Interviewer: A lone lysine stands out at this site, on a strand that lies beside helices. The target is a RelE/ParE family toxin from a Treponema type II toxin-antitoxin system, possibly just one domain of it.

The target sequence is: MAYKVILSPEAINDIQNIYDYIAYEKQSVINAEAQLSRLQKEITQLDTLPNAFRLYPKEPWHSRGLRYFPIDNYLIFYTVDENNQTVNVLRVIGGQMDLSQIWK

The starting nanobody is: QVQLQESGGGLVQAGGSLRLSCAASGSISRFFLVGWYRQAPGKEREFVAGITLFGSTYYADSVKGRFTISRDNDTVYLQMNSLKPEDTAVYYCAADLGVNRWEPSDFAYWGQGTQVTVSS

How should I read what follows?

Designer: The structures are modeled, so every binding effect is a prediction rather than a measurement. Numbering runs sequentially along each chain, without an antibody scheme, and all mutations are in the binder.

That lysine is the target's K4, which starts in a salt bridge with the binder's D96. The binder's CDR3 loop follows the strand, making backbone hydrogen bonds to the target's V5 and L7, while CDR1 and CDR2 reach the helices. This design is our first running best.

Interviewer: Does L to F at position 97 bind more tightly or more loosely?

Designer: Neither; it is predicted to bind about as well. L97, in CDR3, bonds to the target's L7 backbone to backbone, which phenylalanine could also do in principle. Its placement is uncertain, though, and leucine stays.

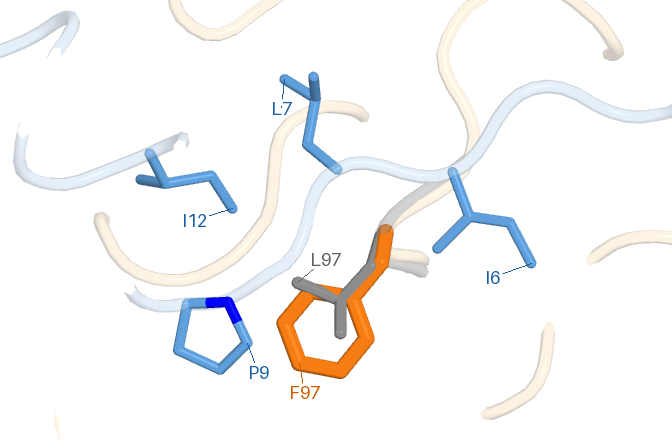
L to F at position 97 near the target's I6, L7, P9 and I12, with the old side chain gray, the new one orange and target residues blue. The close-ups each come from a single predicted structure, whose polar contacts are dashed; the description keeps to bonds found in a majority of the models.

Interviewer: With L to I at position 97 and G to L at position 98, would it lose grip?

Designer: Yes, its predicted grip loosens. G98 only grazes the target's K4, V5 and I6. Extra bulk there, or branching at 97, might disturb the backbone pairing, but the variant has no reliable pose to check.

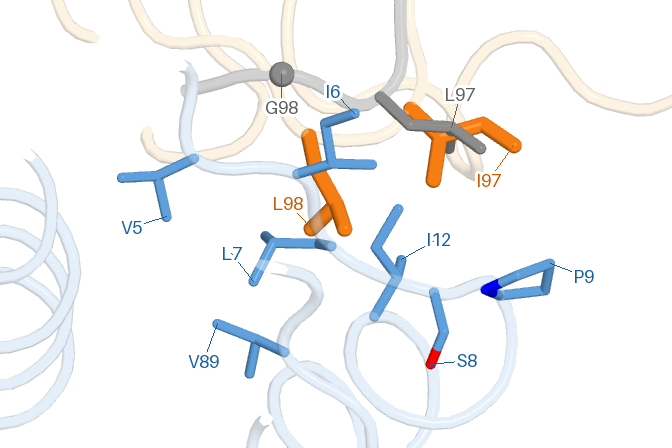
L to I at position 97 and G to L at position 98, overlaid on the earlier pose near the target's V5, I6 and L7.

Interviewer: Might L to Q at position 97 with D to G at position 106 bind more poorly?

Designer: Yes, poorer binding is expected. The binder's D106 bonds to the target's K4 through its backbone, and glycine could make that part of CDR3 floppier. The new arrangement is unresolved, so neither mutation can be singled out.

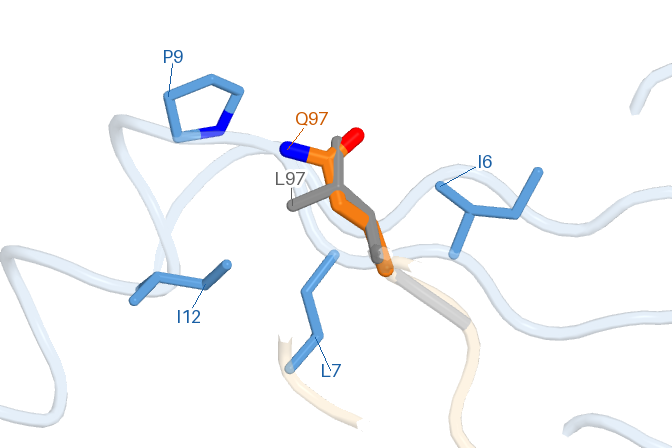
L to Q at position 97 near the target's I6, L7, P9 and I12.

Interviewer: If I introduce N to M at position 100 and R to V at position 101, does binding go down?

Designer: Yes, it drops in the prediction. In CDR3, N100 hydrogen bonds to the target's D47, while R101 bonds to the backbone of the target's A2 and rests against K4. Neither replacement side chain can donate a hydrogen bond, a plausible cost, though the new contacts are unknown.

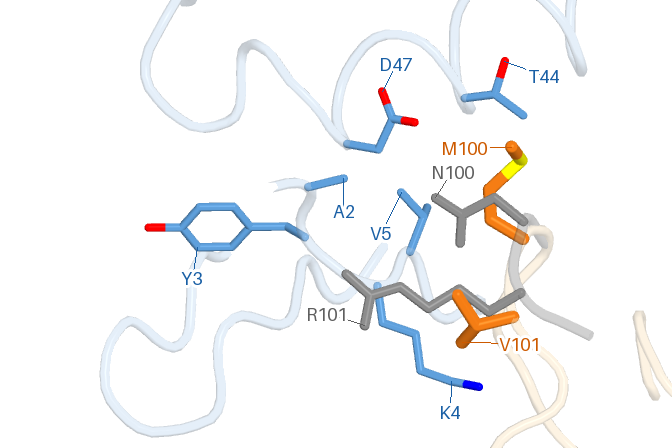
N to M at position 100 and R to V at position 101 near the target's A2, K4 and D47.

Interviewer: Does G to K at position 98 undermine what the running best does well?

Designer: Yes, predicted binding weakens. This puts a long, positive side chain near the target's positive K4. Repulsion or crowding could be responsible, but that is inference without a dependable pose.

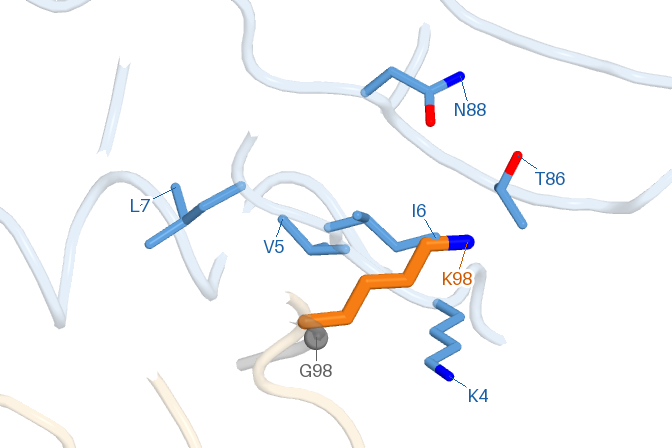
G to K at position 98, overlaid on the earlier pose near the target's K4, I6, T86 and N88.

Interviewer: Is R to I at position 30 tighter or looser?

Designer: Looser, by prediction. R30, in CDR1, just brushes the target's I12. A hydrophobic neighbor might seem to suit I12, but the variant has no clear placement, and the contacts don't explain the loss.

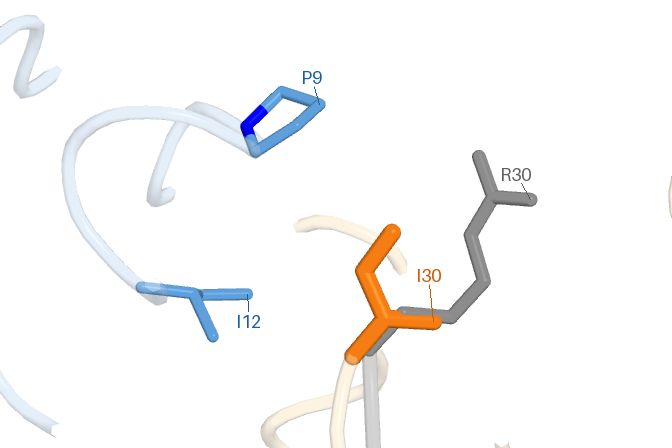
R to I at position 30, overlaid on the earlier pose near the target's P9 and I12.

Interviewer: Would L to I at position 53 cost it grip?

Designer: Yes, the computed grip loosens. L53, in CDR2, lies against the target's helical Q16. Isoleucine is the same size but branches closer to the backbone, so shape may matter, though the pose is uncertain. The starting design is still the running best.

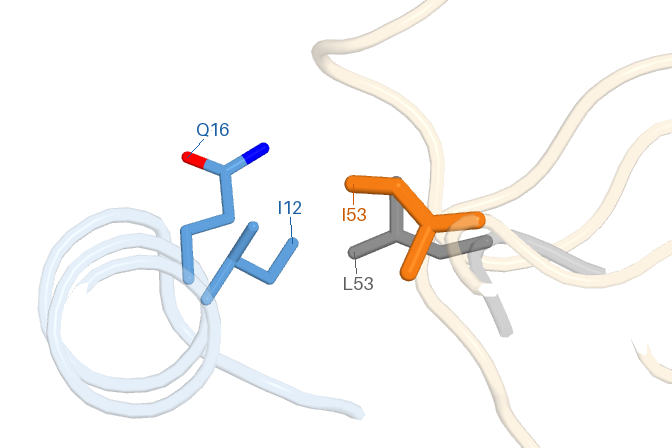
L to I at position 53 near the target's I12 and Q16.

Interviewer: Might R to N at position 30 with L to R at position 97 bind more poorly?

Designer: No, it is predicted to bind far better, and becomes the running best. R97 keeps the backbone pairing with the target's L7, adds another hydrogen bond to that backbone, and lies against I6, P9 and I12. Arginine suits such a spot, with a long stem for hydrophobic surfaces and a tip that donates hydrogen bonds. N30 skims the target's I12 as before. The visible gains are at 97, but the credit belongs to the pair.

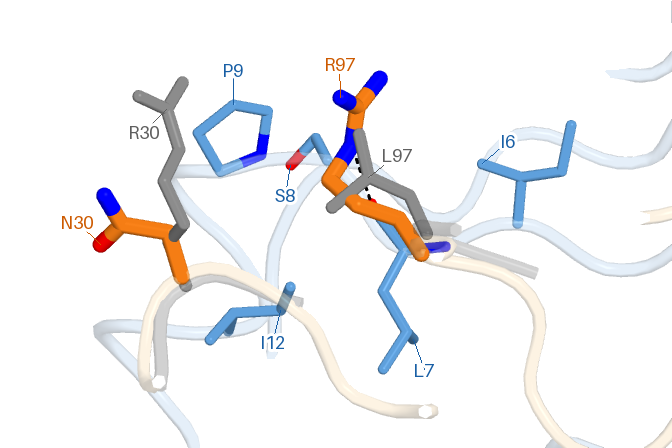
L to R at position 97 and R to N at position 30 near the target's I6, L7, P9 and I12.

Interviewer: With F to Y at position 32, does binding go down?

Designer: No, it holds steady in the prediction. This CDR1 ring still covers the target's L7 and Q40, and the new hydroxyl bonds to Q40. The binder's F54 gains contact with the target's Q16 and Y19, while N100 leaves the target's T44. The changes may offset one another, and F32 stays.

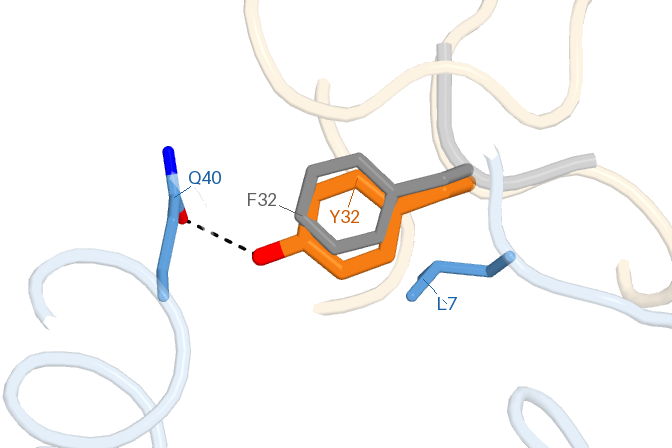
F to Y at position 32 near the target's L7 and Q40.

Interviewer: Does F to W at position 54 with V to I at position 99 undermine the running best?

Designer: Yes, weaker binding is predicted. In CDR2, W54 keeps the target's I15 and L36 and adds Q40. In CDR3, I99 keeps valine's hold on the target's V5, L7 and T44 and adds I43. But the binder's F32 loses Q40, and L53 loses Q16. The larger side chains may gain contact at their neighbors' expense.

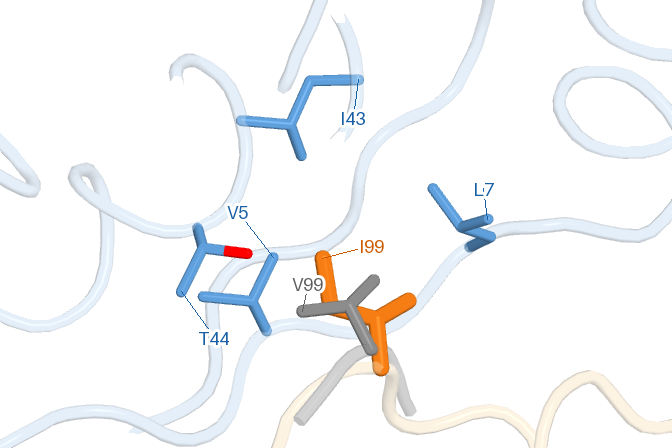
V to I at position 99 near the target's V5, L7, I43 and T44.

Interviewer: Is D to N at position 96 with D to S at position 106 tighter or looser?

Designer: Much looser, as modeled. Both aspartates meet the target's K4, D96 by a salt bridge and D106 through its backbone. Removing both negative charges could matter, but no trustworthy pose emerges to show it.

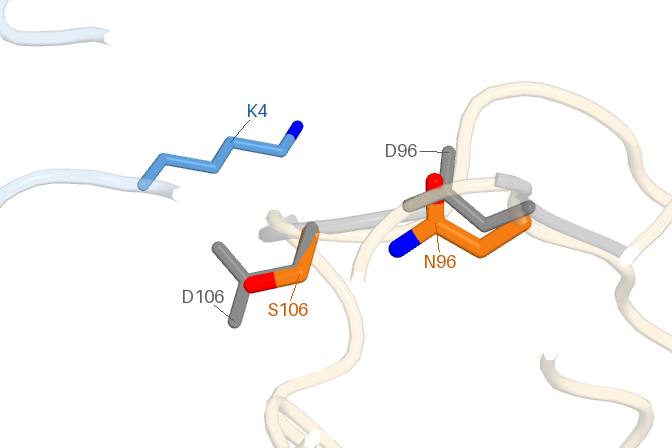
D to S at position 106 and D to N at position 96 near the target's K4.

Interviewer: Would R to L at position 97 with R to W at position 101 lose grip?

Designer: Yes, its predicted grip loosens sharply. Both arginines hydrogen bond to target backbone, at L7 and A2 respectively, and both polar tips are gone. That fits a useful role for R97, but the mutations come together and the binding mode is unclear.

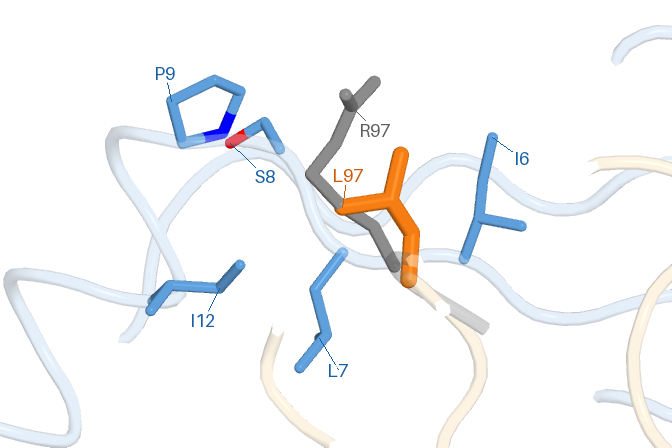
R to L at position 97 near the target's I6, L7, P9 and I12.

Interviewer: Might G to M at position 98 with R to W at position 101 bind more poorly?

Designer: Yes, far poorer binding is expected. Both new side chains press against the target's K4, and the bond to A2 disappears. The binder's D96 loses its salt bridge, D106 trades its backbone bond to K4 for a salt bridge, and N100 leaves the target's T44. Bulk around the lysine seems to rearrange the loop's contacts.

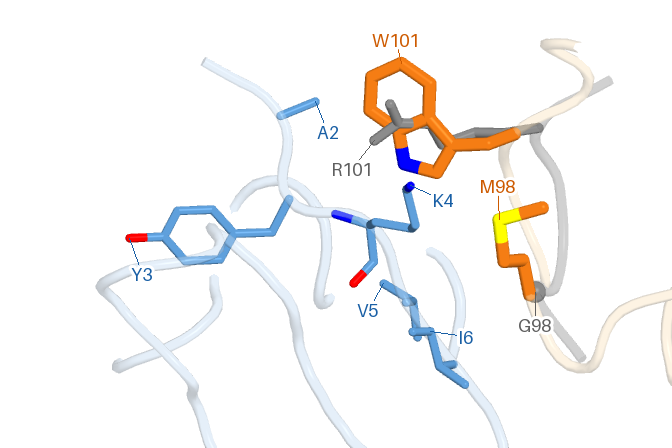
R to W at position 101 and G to M at position 98 near the target's A2, K4 and I6.

Interviewer: If I introduce N to R at position 30 and D to S at position 106, does binding go down?

Designer: Yes, the prediction shows a drop. R30 still skims the target's I12, and S106 keeps the backbone bond to K4. The binder's N100 loses the target's T44, but the contacts otherwise explain little. Both mutations make the binder more positive, which might contribute.

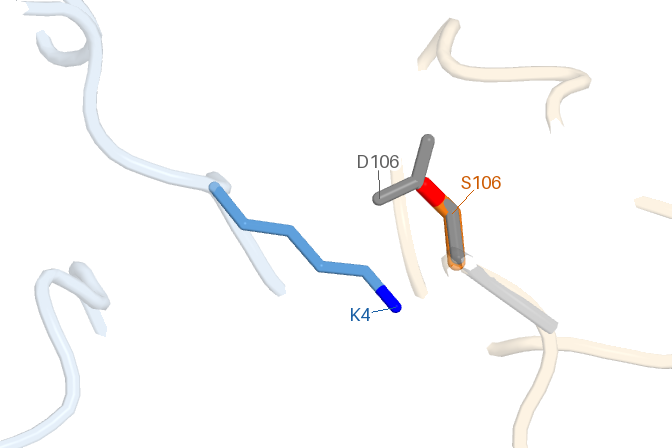
D to S at position 106 near the target's K4.

Interviewer: Does G to T at position 98 with R to G at position 101 undermine the running best?

Designer: Yes, it is predicted to bind worse. T98 leans on the target's K4, while G101 gives up arginine's contacts with A2 and K4. The binder's N100 finds the backbone of the target's Y3 and V5, and V99 reaches I43. Those gains apparently fall short, as N100 also loses the target's T44 and L53 loses Q16.

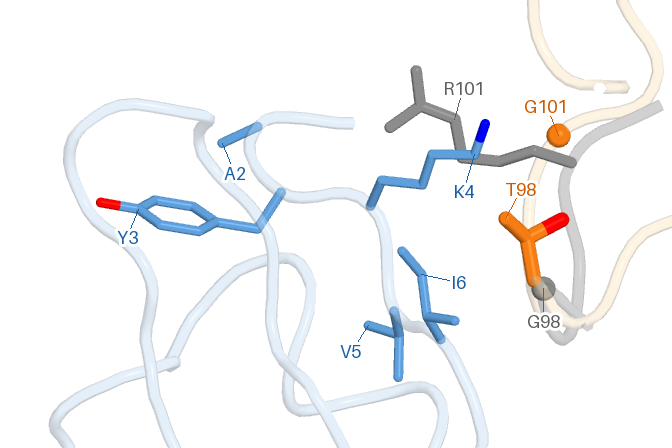
G to T at position 98 and R to G at position 101 near the target's A2, Y3, K4 and V5.

Interviewer: Is F to R at position 54 with R to L at position 101 tighter or looser?

Designer: Far looser, according to the prediction. A charge replaces the ring against the target's hydrophobic I15 and L36, and position 101 loses the tip that bonds to A2. Either could hurt, and there is no firm pose to consult.

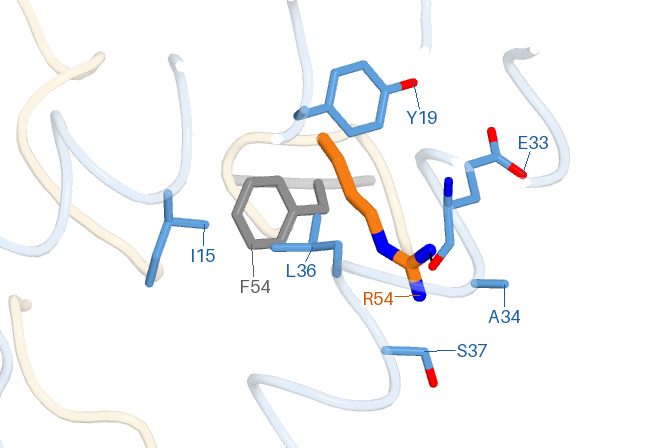
F to R at position 54 near the target's I15, Y19, E33 and L36.

Interviewer: Would F to Y at position 54 lose grip?

Designer: No, its predicted grip tightens greatly, making it the running best. The ring keeps the target's L36 and trades I15 for Y19, while the binder's V99 gains a backbone hydrogen bond to the target's Q40. The added hydroxyl is the only difference. It may favor a ring position nearer the partly polar Y19, reseating the binder.

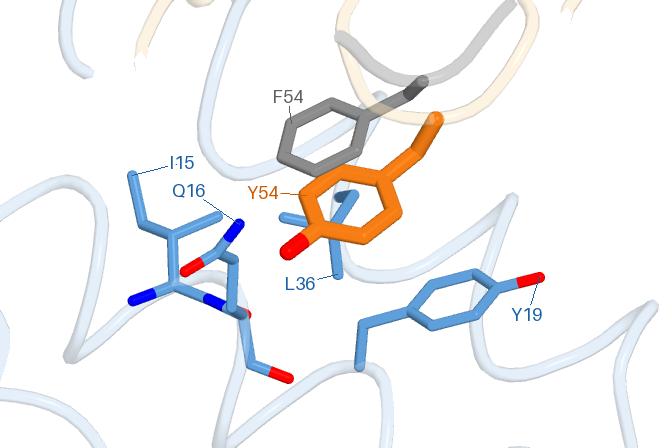
F to Y at position 54 near the target's I15, Q16, Y19 and L36.

Interviewer: Might Y to H at position 54 with G to V at position 98 bind more poorly?

Designer: No, predicted binding is similar. H54 leaves the target's Y19, keeps L36, and reaches S37 and Q40, hydrogen bonding to the latter. V98 touches the target's K4, the binder's F32 gains the target's I12, and D96 loses its salt bridge. So another polar ring and a side chain at 98 are tolerated together, but Y54 and G98 stay.

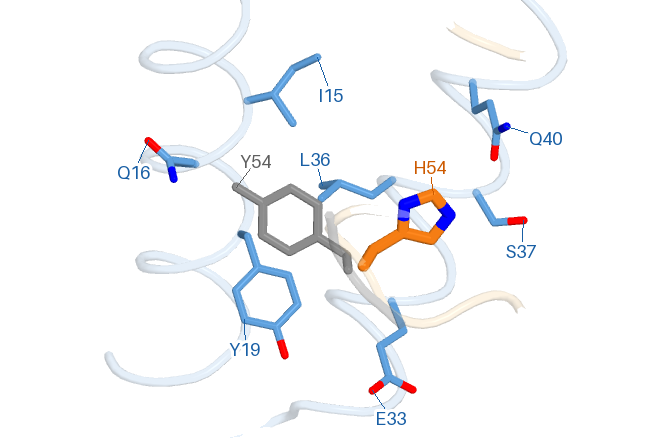
Y to H at position 54 near the target's Y19, L36, S37 and Q40.

Interviewer: With Y to K at position 58 and D to T at position 96, does binding go down?

Designer: No, it goes up in the prediction, and both are kept. Y58, in CDR2, only grazed the target's Q40, and D96 had the salt bridge to K4. Neither replacement makes a lasting target contact. The binder's F32 gains the target's I12, R97 shifts from I6 onto L7, and R101 leaves K4. The benefit may come from indirect reseating, and it can't be assigned to either mutation.

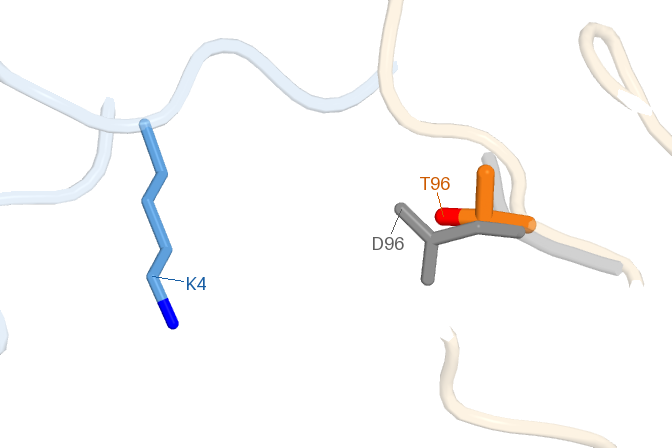
D to T at position 96 near the target's K4.

Interviewer: Which design is best overall?

Designer: That last variant, with N30, Y54, K58, T96 and R97. It is predicted to bind far better than the start, with a well-defined modeled interface.

Its sequence is: QVQLQESGGGLVQAGGSLRLSCAASGSISNFFLVGWYRQAPGKEREFVAGITLYGSTKYADSVKGRFTISRDNDTVYLQMNSLKPEDTAVYYCAATRGVNRWEPSDFAYWGQGTQVTVSS

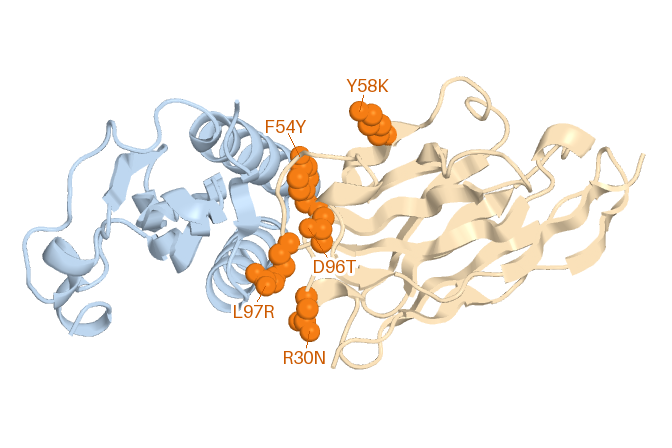
The whole final complex, with the target pale blue, the binder pale orange and side chains that differ from the start as orange spheres.

Interviewer: What does this target want from a binder?

Designer: The predictions favor backbone pairing with the target's V5 and L7 through binder positions 99 and 97. At 97 they favor arginine, adopted alongside N30, which bonds to the L7 backbone and covers L7, P9 and I12. At 99, a compact valine fits against V5, L7 and T44, with the binder's N100 also meeting T44.

On the helices, they favor a ring with a polar group at 54, ending with tyrosine against the target's Y19, E33, L36, S37 and Q40 and hydrogen bonded to Q40. Position 32 takes phenylalanine or tyrosine over L7 and Q40. The binder's L53 rests on Q16, which also bonds to the backbone of the binder's S29.

They disfavor isoleucine at 30 or 53 and lysine at 98. Be wary of replacing R101, of tryptophan or arginine at 54, and of changing D106, although those losses all come from paired mutations. The salt bridge to the target's K4 appears dispensable, since the best predicted binder does without it.